# Mutating a nanobody against a Clostridium Se/S carrier protein-like domain

The starting design is a nanobody that meets its target, a putative Se/S carrier protein-like domain-containing protein from Clostridium, through its CDR loops and framework.

Target sequence: MEQTNYYILFPSHTEGMKMDSLLSKNKIKHTIVPTPRELSKSCGICIMYNKSDESIIRKLIKDNEIKISGLHSLTKTIKSFYT

Starting nanobody: QVKLEESGGGLVQAGGSLRLSCAASERADRIVLTAWFRQAPGAEREFVAVIFWSSGLAYYADSVKGRFTISRDNAKVTVYLQMNNLKREDTAVYFCAVRVRDPSDSRYALTKYWGQGTQVTVSS

Predicted starting complex, target first:
Amino acid sequence: MEQTNYYILFPSHTEGMKMDSLLSKNKIKHTIVPTPRELSKSCGICIMYNKSDESIIRKLIKDNEIKISGLHSLTKTIKSFYT
Amino acid sequence: QVKLEESGGGLVQAGGSLRLSCAASERADRIVLTAWFRQAPGAEREFVAVIFWSSGLAYYADSVKGRFTISRDNAKVTVYLQMNNLKREDTAVYFCAVRVRDPSDSRYALTKYWGQGTQVTVSS
Repeated sequence: MEQTNYYILFPSHTEGMKMDSLLSKNKIKHTIVPTPRELSKSCGICIMYNKSDESIIRKLIKDNEIKISGLHSLTKTIKSFYT
Repeated sequence: QVKLEESGGGLVQAGGSLRLSCAASERADRIVLTAWFRQAPGAEREFVAVIFWSSGLAYYADSVKGRFTISRDNAKVTVYLQMNNLKREDTAVYFCAVRVRDPSDSRYALTKYWGQGTQVTVSS
């Protein structure tokens, strides 16, 4: 079974923590995680979010001028299959 | 509700050191991360440092990197901020905050709790 996780990447830890506060204020489910090694070309933290919230997340990023490095996804393959 | 008790603030000479503590009333395995923020008079609260409880990985704002160290003690459910080579610019109220796992969805840590703050004053 495959599981896809969705991430917001940031150019700095400060921008990541700003986004964390914004999502909390707007009651959007998320968590701060260490940036997965597969995506690690920016700062060491990123935010994991629910895909169904992506459109509101993009609006919040735009409306609040949050600096991001991008929205990315990772799909876990064989290990998730056995759980 | 999670209670946070900050301690260790005070008055210190520039170049000196302080160690802040943030003790939590929650189980360590339910805490995703603990972070320190600071707020100087007339400024917005700014990020200082964060530690993830499960991995022990830590990250810092550029302005404190190399001078501050965040660490955790699982047994005491306490996070420390060791602040060395303090500068006048470090004068602020320091707040700890924790993100706690949502019981209905362990993947996301929606709930955030703040401490009351502890004053750090660096004199010249």

Numbering runs sequentially along each chain, not by an antibody scheme. Binder framework residues Phe37 and Phe47 rest on the target helix at Met17, while Leu33, Phe52, Leu57 and Tyr59 cover the target's Ile32–Pro34 strand and Ile45. CDR3 forms salt bridges with target Asp20 and Lys29.

Every structure and effect on binding here is computed from a predicted interface, not measured.

## Round 1: isoleucine in place of Leu57

Isoleucine at this CDR2 position is predicted to diminish binding. Leucine lies against target Pro34, but the variant cannot be placed reliably, so contacts do not explain the loss.

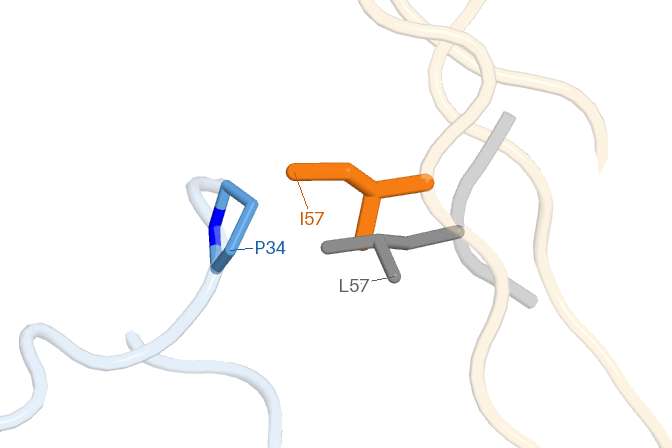
Isoleucine in place of Leu57 near target Pro34, with the old side chain gray, the new orange and target residues blue. Each close-up shows one of several predicted models, with close polar atoms joined by dashes; a bond that most other predictions lack is treated as absent in the text.

## Round 2: alanine in place of Ser104, tyrosine in place of Asp105

These CDR3 mutations bring a large predicted loss. Ser104 has no lasting contact, while Asp105 pairs with target Lys29. Removing that charge may matter, but the new pose is uncertain and neither mutation is tested alone.

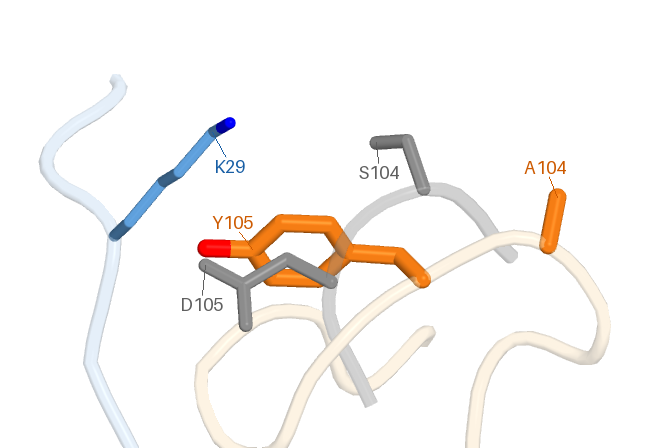
Alanine in place of Ser104 and tyrosine in place of Asp105, with target Lys29.

## Round 3: alanine in place of Leu33, tyrosine in place of Arg107

The pair ranks far worse. Leu33 in CDR1 covers target Ile32, and Arg107 in CDR3 only grazes target Gln3, Asn5, Thr31 and Met48. Alanine could leave a hydrophobic gap, though no dependable pose emerges and either mutation could be responsible.

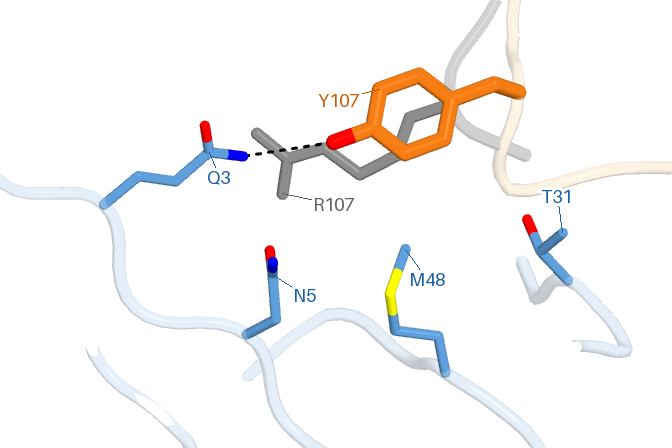
Tyrosine in place of Arg107, with target Gln3, Asn5, Thr31 and Met48.

## Round 4: tyrosine in place of Arg99

With this CDR3 tyrosine, the modelled interaction gets stronger, giving a new running best. Arginine forms a salt bridge with target Asp20 and hydrogen bonds to Ser24 and His30. Tyrosine hydrogen-bonds to Asp20 and packs against both it and target Ile32, suggesting that a ring with a polar tip suits this mixed surface. Nearby, binder Leu110 shifts from target Lys29 to Thr31.

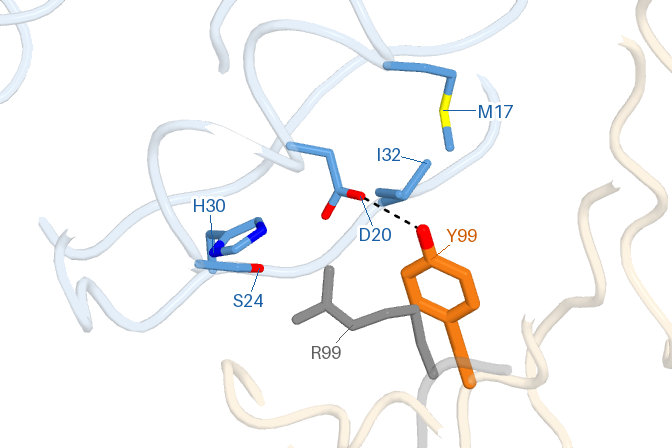
Tyrosine in place of Arg99, with target Asp20, Ser24, His30 and Ile32.

## Round 5: phenylalanine in place of Tyr108

Phenylalanine here in CDR3 leaves predicted binding about the same, so tyrosine stays. Both rings rest on target Met48, Tyr49 and Asn50, although phenylalanine trades packing on Lys29 for His30. The backbone hydrogen bond to target His30 survives, and the hydroxyl seems dispensable.

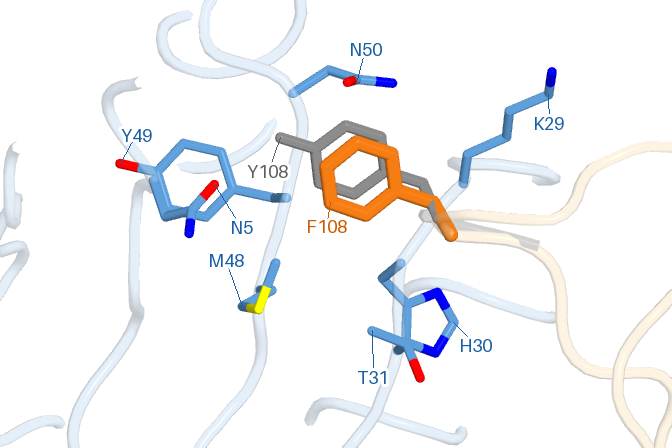
Phenylalanine in place of Tyr108, with target Lys29, His30, Met48, Tyr49 and Asn50.

## Round 6: leucine in place of Phe52

This CDR2 mutation is predicted to diminish binding sharply. Phenylalanine spans target Ile32, Val33, Pro34 and Ile45, whereas the leucine variant has no trustworthy pose. The smaller side chain probably cannot cover this hydrophobic patch.

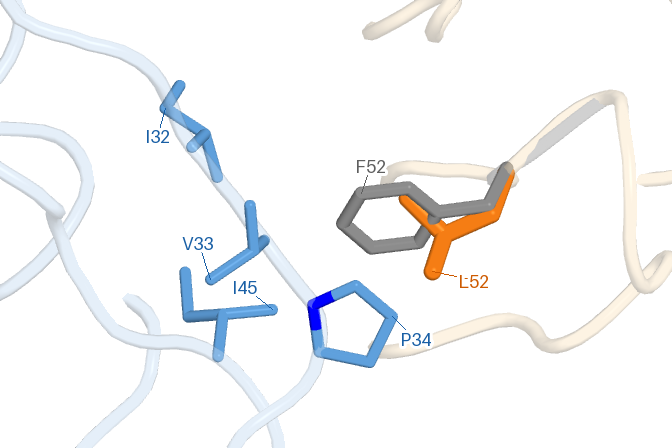
Leucine in place of Phe52, laid onto the earlier pose, with target Ile32, Val33, Pro34 and Ile45.

## Round 7: aspartate in place of Ser106, glutamine in place of Leu110

Together these CDR3 mutations yield a predicted gain and become the running best. Serine makes no steady contact, but aspartate forms a salt bridge with target Lys29. Glutamine keeps leucine's packing on target Thr31 and adds a hydrogen bond to the Ile32 backbone. Either could account for the gain, which comes although binder Leu57 leaves target Pro34.

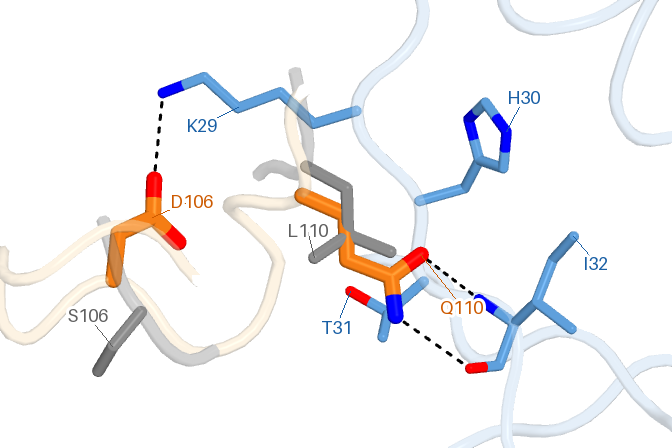
Aspartate in place of Ser106 and glutamine in place of Leu110, with target Lys29, Thr31 and Ile32.

## Round 8: serine in place of Tyr99, glutamine in place of Lys112

This CDR3 combination is far inferior by the score. Serine still hydrogen-bonds to target Asp20 but loses the ring's packing there and on Ile32. Glutamine touches target Ser21 and reduces lysine's salt bridge with Asp20 to a hydrogen bond. Lost packing and lost charge may both contribute.

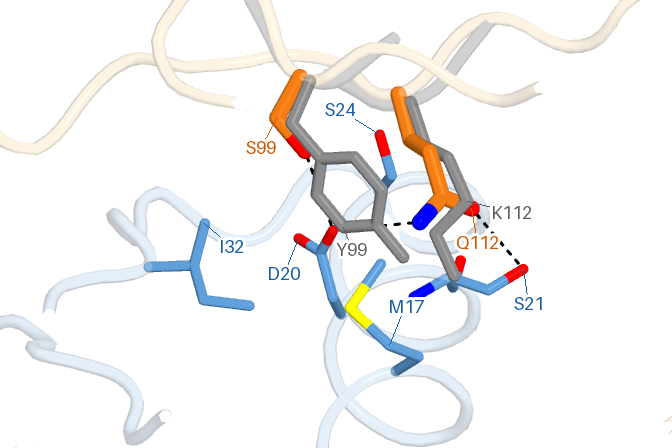
Serine in place of Tyr99 and glutamine in place of Lys112, with the old binder laid onto the new pose beside target Asp20, Ser21 and Ile32.

## Round 9: serine in place of Leu57

Serine ranks about level with the running best and is not kept. Neither side chain holds a contact with the target in this design, which probably explains the tolerance.

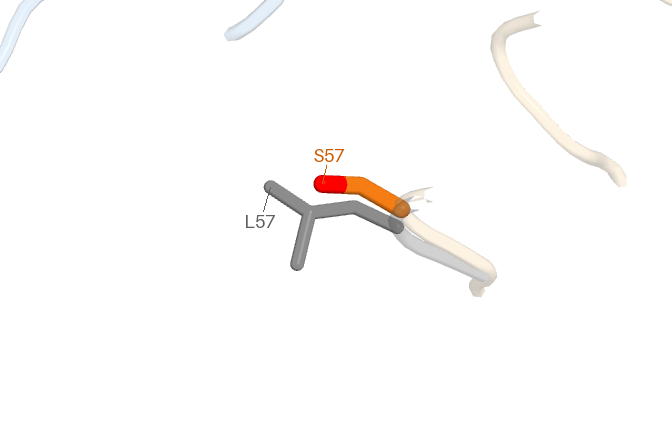
Serine in place of Leu57, with no target residue close enough to draw.

## Round 10: arginine in place of Lys112

With arginine, the modelled interaction is essentially unchanged, and lysine remains. Both form a salt bridge with target Asp20. Arginine's added hydrogen bond to target Ser21 brings no evident benefit.

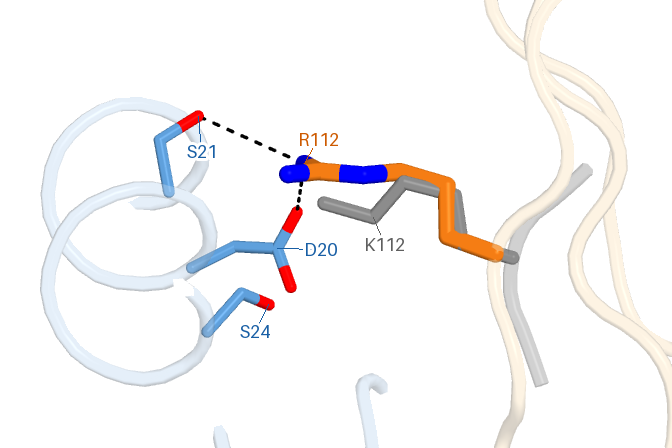
Arginine in place of Lys112, with target Asp20, Ser21 and Ser24.

## Round 11: arginine in place of Tyr99, leucine in place of Gln110

Restoring both starting residues causes a large predicted loss. Arginine regains its polar contacts with target Asp20, Ser24 and His30 but gives up packing on Ile32. Leucine moves to target Lys29 and cannot supply glutamine's hydrogen bond to the Ile32 backbone. Binder Asp106 is still present, so it evidently cannot sustain the gains alone.

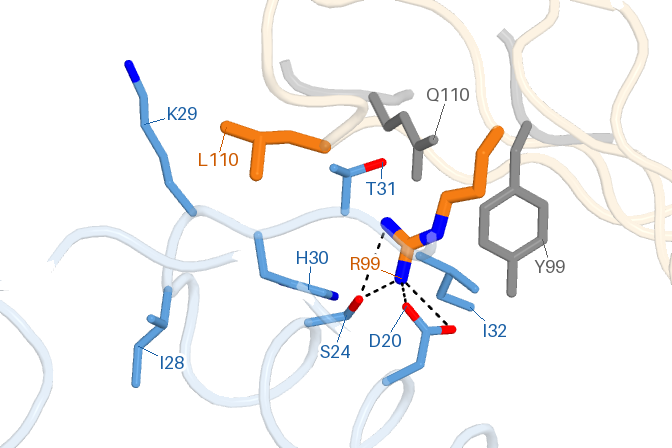
Arginine in place of Tyr99 and leucine in place of Gln110, with target Asp20, Lys29, Thr31 and Ile32.

## Round 12: isoleucine in place of Tyr108

Isoleucine makes little difference to predicted binding and is not adopted. It preserves packing on target Lys29, Met48, Tyr49 and Asn50. A hydrogen bond to the target Tyr49 backbone gives way to backbone pairing with His30 and Thr31, so an aromatic ring appears unnecessary.

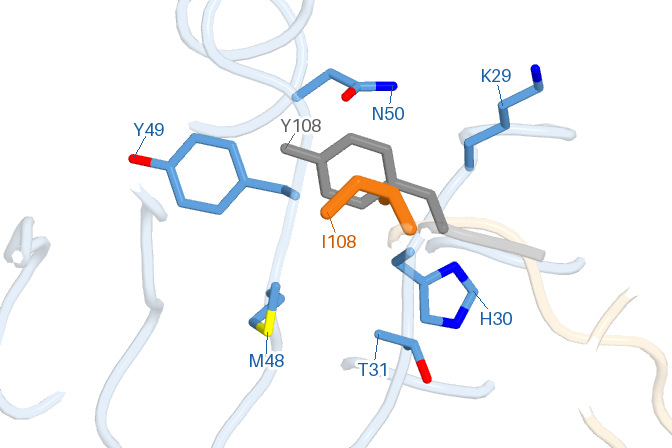
Isoleucine in place of Tyr108, with target His30, Thr31, Met48 and Tyr49.

## Round 13: methionine in place of Tyr108

Methionine is comparable by the score, leaving the running best unchanged. It loses tyrosine's packing on target Lys29 and Asn50 but still rests on Met48 and Tyr49 and bonds through its backbone to His30. That smaller footprint seems sufficient.

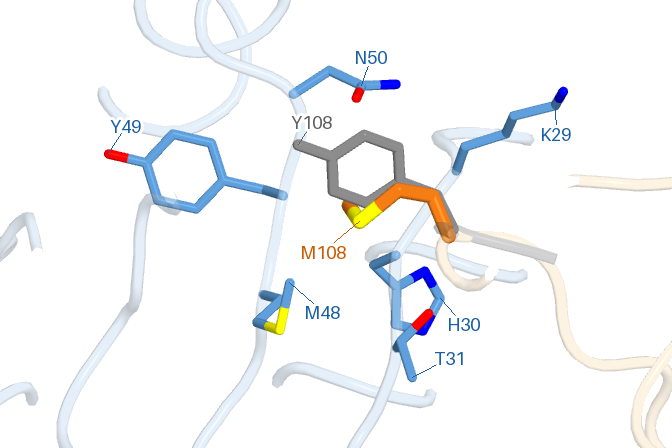
Methionine in place of Tyr108, with target His30, Met48 and Tyr49.

## Round 14: serine in place of Leu57, glycine in place of Asp105

This pair is predicted to boost binding, and both mutations are carried forward. Neither position has a steady target contact before or after. Since serine alone was neutral in round 9, glycine is the likelier cause. Its flexibility may help CDR3 settle, as binder Ala109 gains a backbone hydrogen bond to target Thr31.

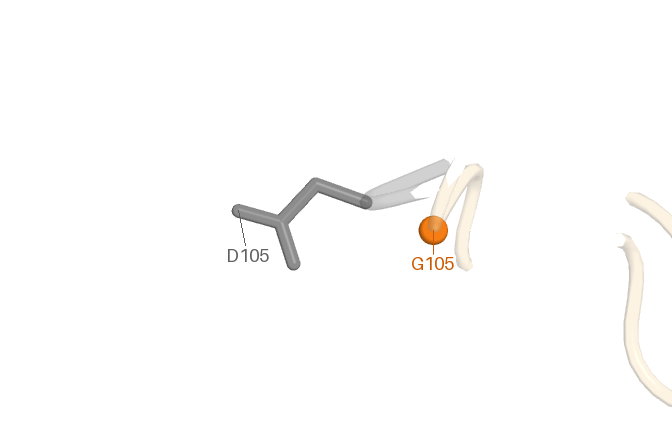
Glycine in place of Asp105, with no target residue close enough to draw.

## Round 15: glutamine in place of Lys112

With glutamine alone, the modelled interaction gets weaker. Hydrogen bonds to target Asp20 and Ser24 replace the Asp20 salt bridge, and binder Ala109 loses its bond to target Thr31. Given that arginine was tolerated, positive charge appears to be what counts.

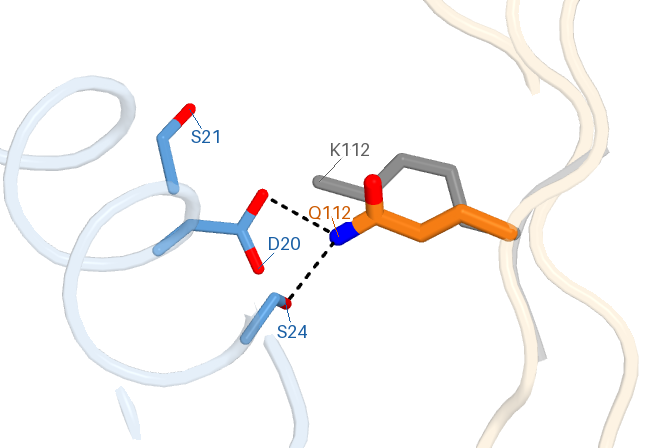
Glutamine in place of Lys112, with target Asp20, Ser21 and Ser24.

## Round 16: valine in place of Arg107, tryptophan in place of Tyr108

These neighbouring mutations rank far worse. Valine keeps a backbone bond to target Thr31 but loses arginine's packing on Gln3 and Met48 and its hydrogen bond to Asn5. Tryptophan covers much the same surface as tyrosine but loses the backbone bond to target His30, and binder Ala109's bond to Thr31 also disappears. Their separate effects are unknown.

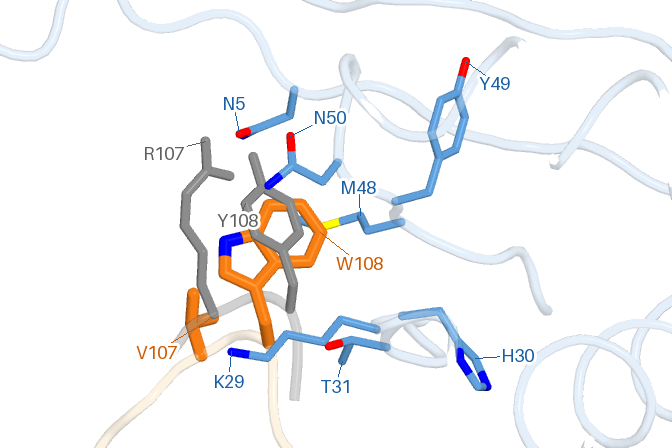
Valine in place of Arg107 and tryptophan in place of Tyr108, with target Asn5, His30, Thr31 and Met48.

## The final design and what the target favors

The best design overall comes from round 14 and carries Ser57, Tyr99, Gly105, Asp106 and Gln110. It ranks far better than the start, with a confidently predicted interface.

Final nanobody: QVKLEESGGGLVQAGGSLRLSCAASERADRIVLTAWFRQAPGAEREFVAVIFWSSGSAYYADSVKGRFTISRDNAKVTVYLQMNNLKREDTAVYFCAVYVRDPSGDRYAQTKYWGQGTQVTVSS

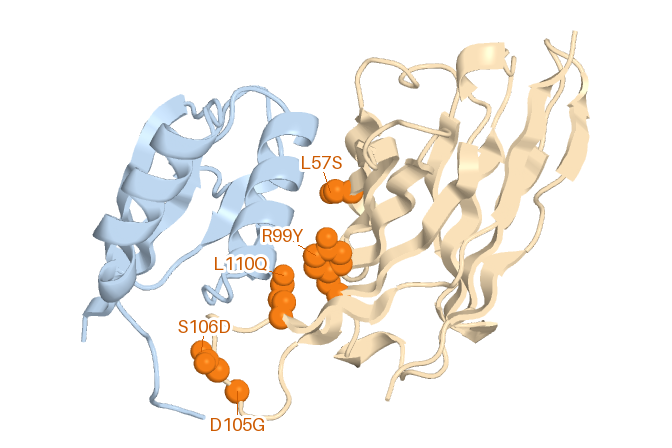
The final complex, with the target pale blue, the binder pale orange and side chains that differ from the start as orange spheres.

The predictions favor aromatic cover from binder Phe52 over target Val33, Pro34 and Ile45, and from Tyr99, which links target Ile32 to Asp20. Binder Phe37, Phe47 and Tyr59 extend that cover around target His13 and Met17, but are untested. Position 112 prefers a positive charge facing target Asp20.

The favored CDR3 hydrogen-bonds along target His30 to Ile32, with glutamine at 110, aspartate at 106 facing target Lys29, and glycine at 105. Position 108 accepts tyrosine, phenylalanine, isoleucine or methionine against target Met48 and Tyr49.

The predictions argue against shrinking Phe52, neutralizing Lys112 or returning to Arg99 with Leu110. Replacing Leu33 or Arg107 also looks risky, although each was changed only alongside another mutation.